# A nanobody interface with ferrous iron transport protein A

The starting design was a nanobody (VHH) that sat with all three CDR loops against ferrous iron transport protein A from Planctomycetota. All structures and outcomes described here were predicted by computation, and none was measured.

Target sequence: MHRRPPPALIDHVHGDKLIALDRVPPGQSVQIARLVGCPEHVRRLEEMGLRPGVVVHVVRHGRPCIVRSGSSRLCFRCSDLLGVLVHNCPVANE

Starting design: QVQLVESGGGLVQAGGSLRLSCAASGRTLSNYLVGWFRQAPGKERESVAAIVVPSSFTHYADSVKGRFTISRDNSKNTVYLQMNSLKPEDTAVYYCAAGGGAYWDSESDYDYWGQGTQVTVSS

The predicted pose of the binder on its target:
Amino acid sequence: MHRRPPPALIDHVHGDKLIALDRVPPGQSVQIARLVGCPEHVRRLEEMGLRPGVVVHVVRHGRPCIVRSGSSRLCFRCSDLLGVLVHNCPVANE
Amino acid sequence: QVQLVESGGGLVQAGGSLRLSCAASGRTLSNYLVGWFRQAPGKERESVAAIVVPSSFTHYADSVKGRFTISRDNSKNTVYLQMNSLKPEDTAVYYCAAGGGAYWDSESDYDYWGQGTQVTVSS
Repeated sequence: MHRRPPPALIDHVHGDKLIALDRVPPGQSVQIARLVGCPEHVRRLEEMGLRPGVVVHVVRHGRPCIVRSGSSRLCFRCSDLLGVLVHNCPVANE
Repeated sequence: QVQLVESGGGLVQAGGSLRLSCAASGRTLSNYLVGWFRQAPGKERESVAAIVVPSSFTHYADSVKGRFTISRDNSKNTVYLQMNSLKPEDTAVYYCAAGGGAYWDSESDYDYWGQGTQVTVSS
């Protein structure tokens, strides 16, 4: 079984709330927890490097929303990131 | 465990409106994808709408876009489906579901399911 385990039983229930990437203050780095959306959109985000486990740095929100993944700078419409859920625990800036 | 209970179904004339409710107990829906599915007699169950609760982002089947609106009330741990401009083709049992999966329109991405509520739209 290649799918990540479903979070059905207990995975998200220990008080660890997820937040949308668009709620992360600029200047913070966060780890992606889940991508949720239609299959085509999820696949496109993954092809751009937004996958569960990846750390992204939020440069700014707006038009466009800008994040950094490693050395790559990625631009999105705000709506493109509404299904990108992150752990609500900032990681150290790189 | 999450228990989901749907309510608000019934009989309505074409062009009318209904609001379905999906009340959750056991756990808050705060990290879930919550969706509505429907099954008409003799047909496979199909996705209708979903909300990504952490972000409030919504998804809709093309057949209901512009007519149906999904929303949430976190204080009541409840998700709603406002159904306007109803058509006889919307007649089905409507199910609420919640899950931790990725794909809004895939039943296997939902872990908890309600018992369903009947919606009947007459001509």

Numbering is sequential along each chain and follows no antibody scheme. In CDR1, binder Asn31 hydrogen-bonded to the backbone of target Asp16 and Leu18. CDR2 covered a hydrophobic patch formed by target Val36, Leu82 and Leu85. The CDR3 backbone hydrogen-bonded to target Arg34 and Gly37, while binder Tyr103 rested on the helical target residues Pro39 and Val42.

Each variant was made from the incumbent, the best design up to that point, and compared with it.

## The CDR3 aromatics and the surface around target Lys17 and Arg34

Tyr103Phe + Trp104Gln scored far below the starting design, which remained the incumbent. Binder Tyr103 had lain against target Pro39 and Val42, and binder Trp104 against target Cys38, but the variant could not be placed reliably. Losing the large indole ring, the tyrosine hydroxyl or both may have unsettled CDR3.

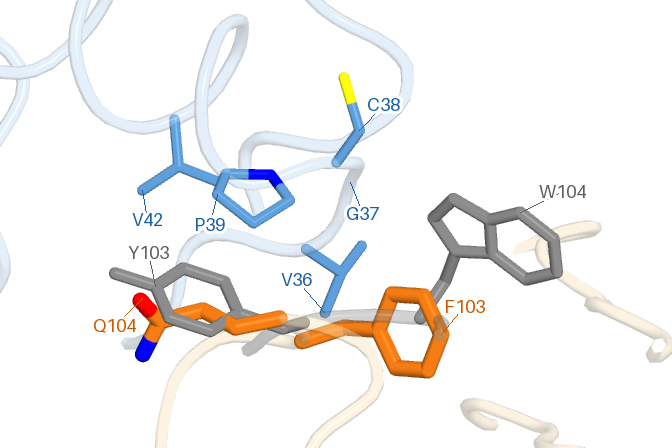
Tyr103Phe + Trp104Gln, with old side chains in gray, new ones in orange and target residues, including Gly37, Cys38, Pro39 and Val42, in blue. Only one of the repeated predictions is pictured each time, with dashes for its possible hydrogen bonds; only those that persist from model to model count as bonds in the text.

With Ser30Ile + Pro54Tyr, computed binding went down sharply, and the pair was dropped. In the incumbent, binder Ser30 only grazed target Lys17, and binder Pro54 sat on target Leu85. No dependable pose emerged for the variant. Tyrosine may be too bulky at position 54, although the isoleucine could also have been responsible.

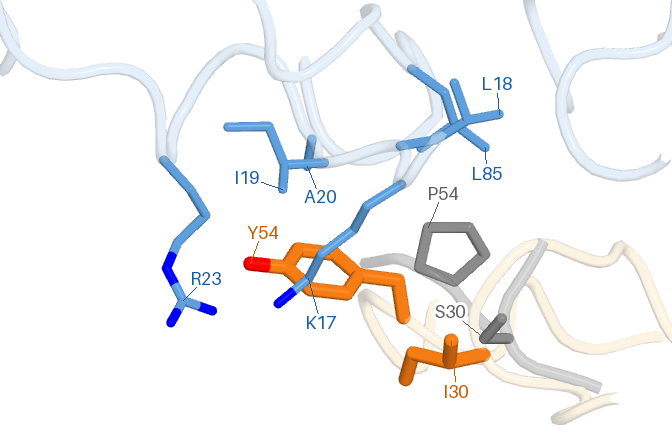
Ser30Ile + Pro54Tyr near target Lys17, Leu18 and Leu85.

Gly100Glu scored about level with the incumbent and was not adopted. The glutamate preserved the backbone hydrogen bond to target Arg34 and laid its side chain against that arginine, while the pose shifted. The opposite charges looked compatible, but the added contact brought no clear gain.

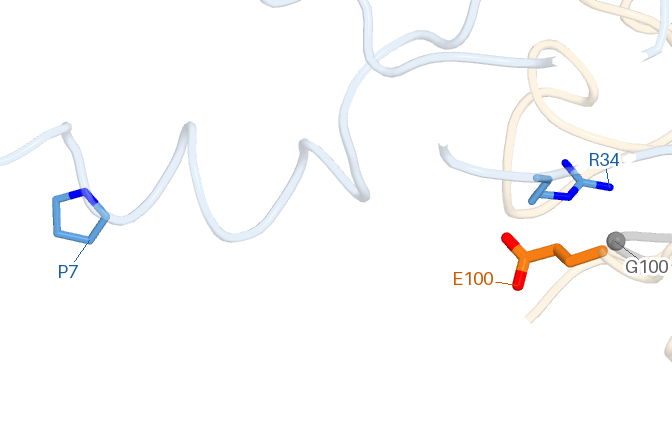
Gly100Glu with target Pro7 and Arg34.

Tyr32Ser was computed to be strongly unfavorable and was discarded. Binder Tyr32 had only brushed target Val13, yet with serine the binder had no reliable placement. So slight a contact does not explain the loss; perhaps the ring supported the binder's own loops.

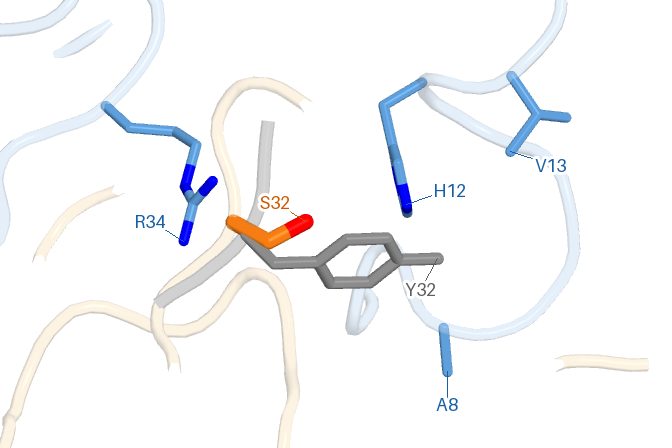
Tyr32Ser laid onto the earlier design's pose, near target His12, Val13 and Arg34.

## CDR2 over target Leu82 and Leu85, with accompanying CDR3 positions

Pro54Val + Ser106Arg scored above the starting design and became the incumbent. Binder Val54 kept the contact with target Leu85 and also reached target Lys17. Binder Ser30 and Phe57 gained contacts with target Lys17 and Gly83, respectively. Binder Arg106 ended up near target Arg43, where serine had made no steady contact. Since like charges repel, the valine seems the likelier source of the gain, but this variant did not separate the two.

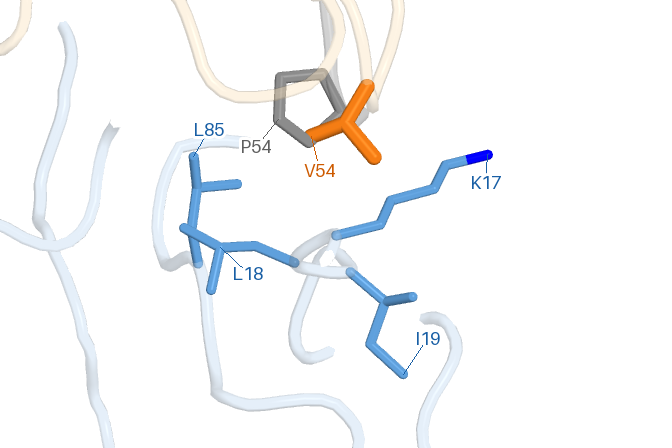
Pro54Val beside target Lys17, Leu18 and Leu85.

Val54Pro + Gly100Asp sent computed binding down, so the incumbent stayed. The restored proline touched target Leu18 and Leu85 but not Lys17, and CDR1 lost packing against target Lys17 and Val13. Binder Asp100 made only the backbone hydrogen bond to target Arg34 that glycine had made. The result fitted a preference for valine at position 54, though the aspartate may have contributed.

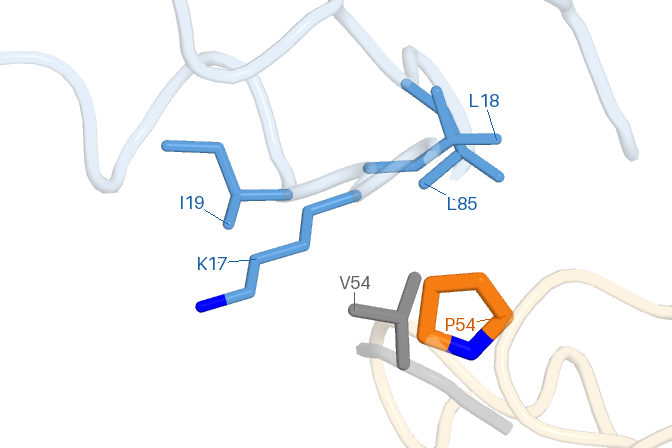
Val54Pro beside target Lys17, Leu18 and Leu85.

Val52Leu + Val54Gln scored far below the incumbent and was set aside. Binder Leu52 still lay on target Val36 and Leu85, but binder Gln54 lost target Leu85 and merely skimmed Lys17, Leu18 and Ala20. CDR1 also lost its packing on target Lys17. New contacts from binder Ser56 and Phe57 did not compensate. A long polar side chain may suit position 54 poorly, or the larger leucine may have displaced the loop.

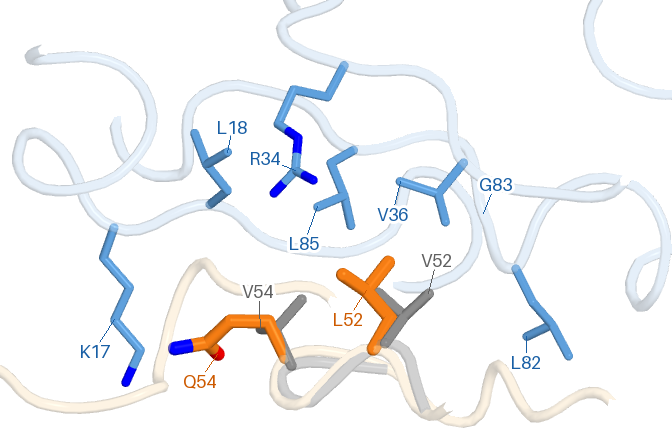
Val52Leu + Val54Gln among target Lys17, Val36, Leu82 and Leu85.

For Val54Thr + Ser55Thr, computed binding went down steeply, and neither substitution was kept. Binder Val54 had contacted target Lys17 and Leu85, and binder Ser55 had hydrogen-bonded to the backbone of target Leu82. The variant's pose was too uncertain to read. A hydroxyl on the hydrophobic patch or an extra methyl crowding the hydrogen bond could each have been costly.

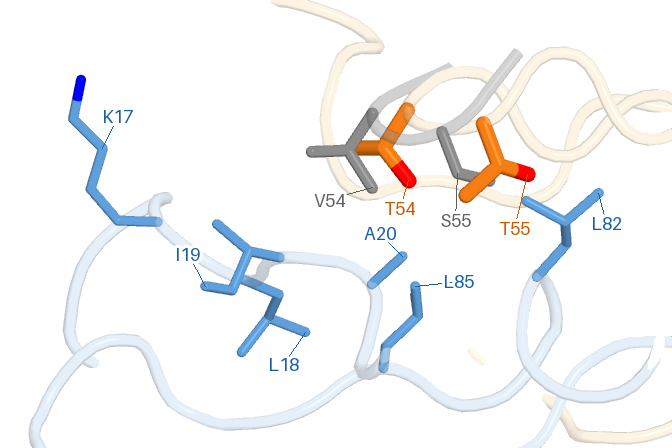
Val54Thr + Ser55Thr near target Lys17, Leu82 and Leu85.

Phe57Leu + Gly100Glu was computed to be favorable, and both substitutions joined the incumbent. Binder Leu57 stayed on target Leu82 while giving up Gly83, and binder Glu100 added side-chain packing to its backbone hydrogen bond with target Arg34. CDR1 shed contacts with target Val13 and Lys17. Gly100Glu alone had been neutral in the starting design, so the gain may have come from the leucine or from the glutamate in its new context.

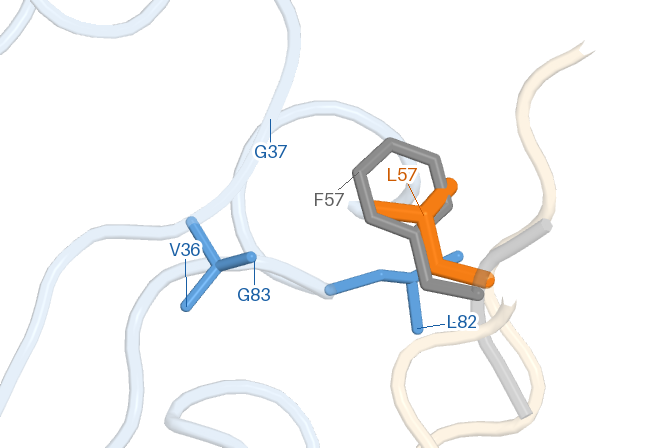
Phe57Leu with target Val36, Gly37, Leu82 and Gly83.

## Small loop residues and the edge near target Arg43

Gly101Leu + Arg106Ser scored far below the incumbent and was not carried forward. Binder Gly101 had lightly touched target Arg34, Leu35 and Val36, and binder Arg106 had sat near target Arg43. The variant gave no trustworthy pose. Because serine at 106 had been compatible with the starting pose, suspicion falls mainly on the leucine, which may not fit where the loop passes the target strand.

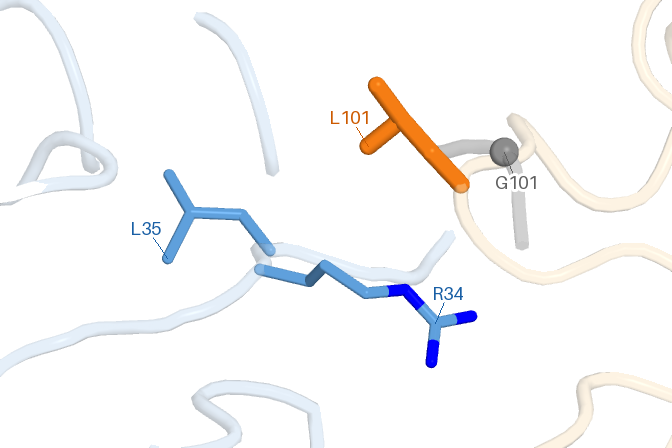
Gly101Leu laid onto the earlier design's pose, beside target Arg34 and Leu35.

Ser56Gly left computed binding essentially unchanged, and the incumbent kept its serine. Neither residue made a lasting contact with the target, which plausibly explains the indifference. Binder Arg106 was no longer close to target Arg43, with no evident benefit.

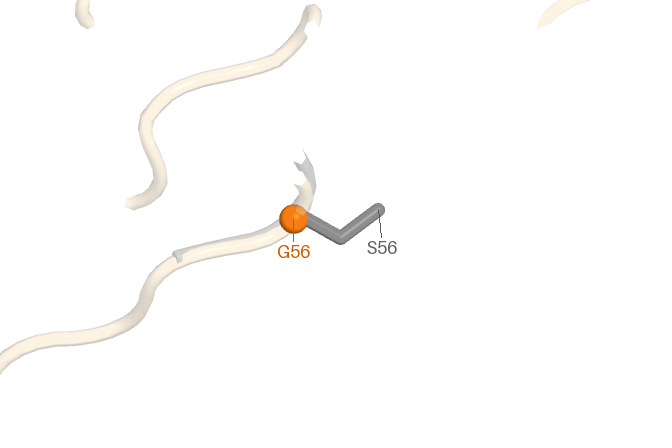
Ser56Gly, with no target residue near enough to be drawn.

## The helix at target Pro39 and Val42, and the strand contacts

Val52Thr + Tyr103His was computed to be highly unfavorable, leaving the incumbent in place. Binder Val52 had covered target Val36 and Leu85, and binder Tyr103 had covered target Pro39 and Val42. The variant could not be positioned with confidence. Both substitutions made a side chain facing nonpolar surface more polar, which may account for the loss.

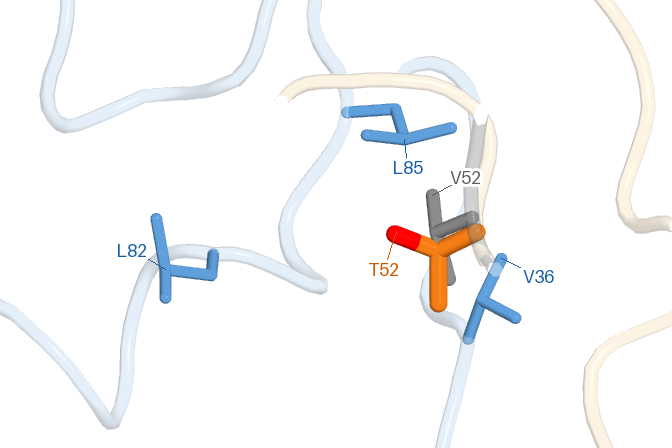
Val52Thr laid onto the earlier design's pose, with target Val36, Leu82 and Leu85.

Asn31Trp + Glu100Tyr drove computed binding far down and was rejected. Binder Trp31 lay against target Asp16, Lys17 and Leu18 but lacked asparagine's hydrogen bonds to the backbone there. Binder Tyr100 stayed on target Arg34 and reached Pro7 and Ile10, at the cost of the negative charge. The broader aromatic contact apparently could not replace one or both of those polar features.

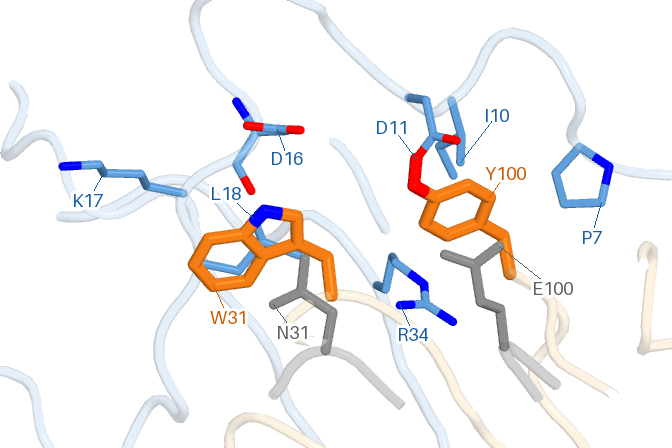
Asn31Trp + Glu100Tyr with target Pro7, Ile10, Asp16, Leu18 and Arg34.

Tyr32Trp + Tyr103His scored far below the incumbent, which was retained. Binder Trp32 only grazed target Arg34, as the tyrosine had, and binder His103 still met target Pro39 and Val42. Binder Arg106 moved away from target Arg43. These contacts do not explain so large a drop, though the smaller, more polar histidine may cover the helix less well.

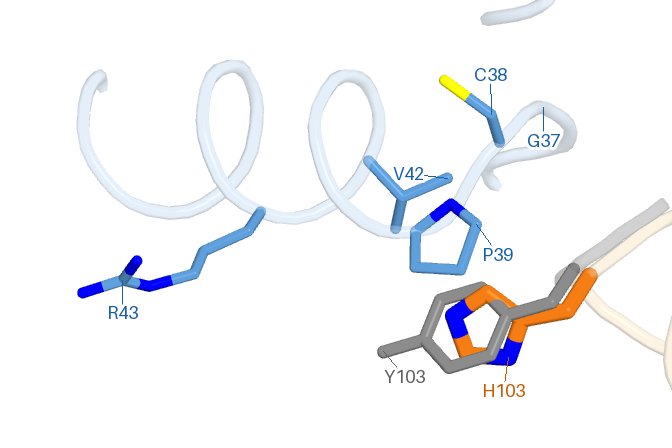
Tyr103His beside target Pro39, Val42 and Arg43.

With Ala102Val + Tyr103Phe, computed binding went down, and the pair was left behind. Binder Val102 kept its backbone hydrogen bond to target Gly37 and gained Val42, while binder Phe103 touched target Cys38 as well as Pro39 and Val42. Elsewhere, binder His59 lost target Gly37, and binder Arg106 left target Arg43. Added bulk at 102 or the missing hydroxyl at 103 may have altered how the loops sat.

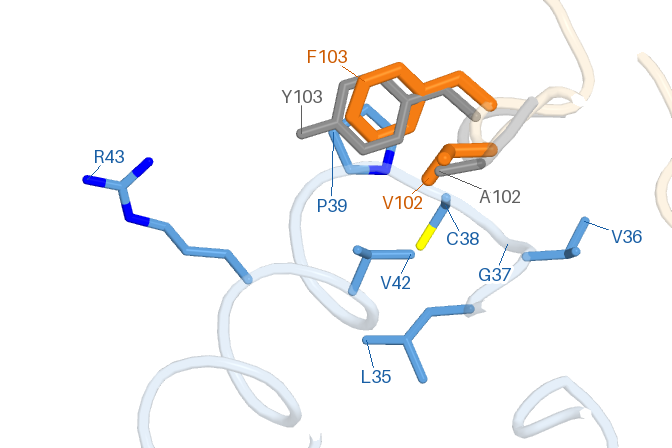
Ala102Val + Tyr103Phe along target Gly37, Cys38, Pro39 and Val42.

Glu100Gln + Tyr103Trp was computed to be very unfavorable and did not replace the incumbent. Binder Gln100 contacted target Arg34 as glutamate had, but without the charge. Binder Trp103 held target Pro39 and lost Val42, and binder Arg106 again parted from target Arg43. Weaker attraction to target Arg34, a poorer ring fit or both could explain the result.

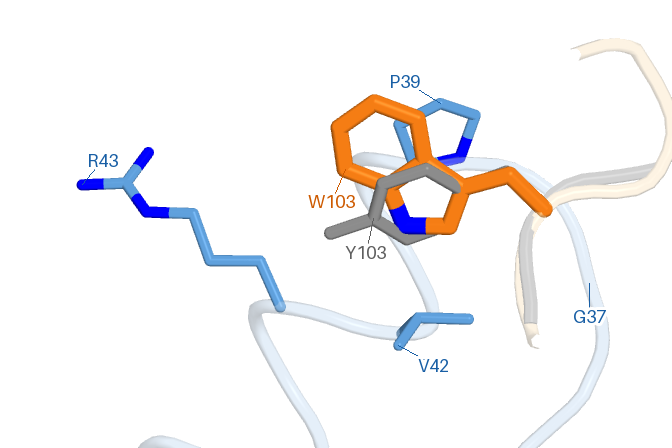
Tyr103Trp near target Gly37, Pro39, Val42 and Arg43.

## The target loop at Gly37 and Cys38

His59Leu scored above the incumbent and was adopted. Histidine had touched only target Gly37, whereas leucine lay against both Gly37 and Cys38. Binder Asp105 also came to rest on target Pro39, and binder Arg106 was no longer near target Arg43. The gain belonged to this single substitution, probably because an aliphatic side chain fitted this largely nonpolar stretch more snugly.

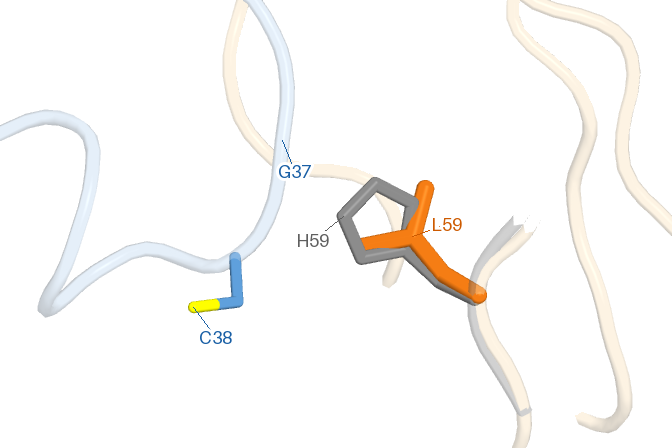
His59Leu with target Gly37 and Cys38, the old binder laid onto the new pose.

## The whole interface

The best design overall carried Pro54Val + Phe57Leu + His59Leu + Gly100Glu + Ser106Arg. It scored far above the starting design, and its interface was predicted with confidence.

Final design: QVQLVESGGGLVQAGGSLRLSCAASGRTLSNYLVGWFRQAPGKERESVAAIVVVSSLTLYADSVKGRFTISRDNSKNTVYLQMNSLKPEDTAVYYCAAGEGAYWDRESDYDYWGQGTQVTVSS

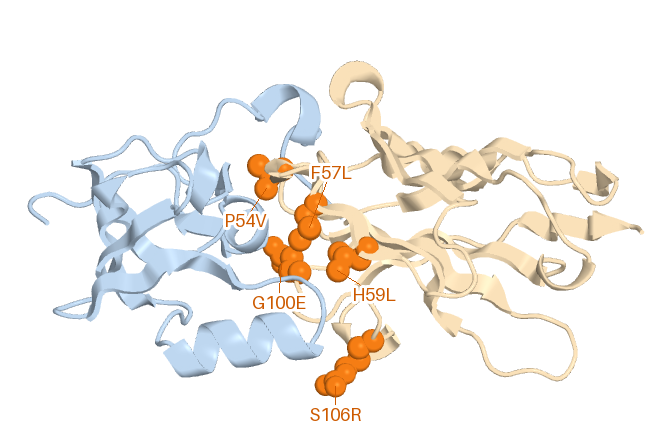
The final complex, with the target in pale blue, the binder in pale orange and the side chains that differ from the start as orange spheres.

Across target Val36, Gly37, Cys38, Leu82 and Leu85, the predictions favored moderately sized aliphatic side chains: valine at binder positions 52 and 54 and leucine at 57 and 59, alongside the unvaried Leu33. Of these, only Leu59 was tested alone. On target Pro39 and Val42 they favored binder Tyr103. Every variant with phenylalanine, histidine or tryptophan there scored lower, although each carried a second substitution.

The favored designs also kept short polar side chains at binder Asn31 and Ser55 to bond to the target backbone, along with main-chain hydrogen bonds from binder Ala102 and Trp104 to target Gly37. Binder Glu100 complemented target Arg34, though it was neutral alone. Binder Arg106 was carried along without a demonstrated benefit of its own.

The predictions argued against shrinking binder Tyr32 to serine, despite its slight contact. On the less certain evidence of paired substitutions, they also disfavored polar residues at binder positions 52, 54 and 104, and extra bulk at 31, 54, 101 and 102. Several variants touched additional target residues and still scored lower, so the predictions favored a close fit that preserved the existing hydrogen bonds over added contact alone.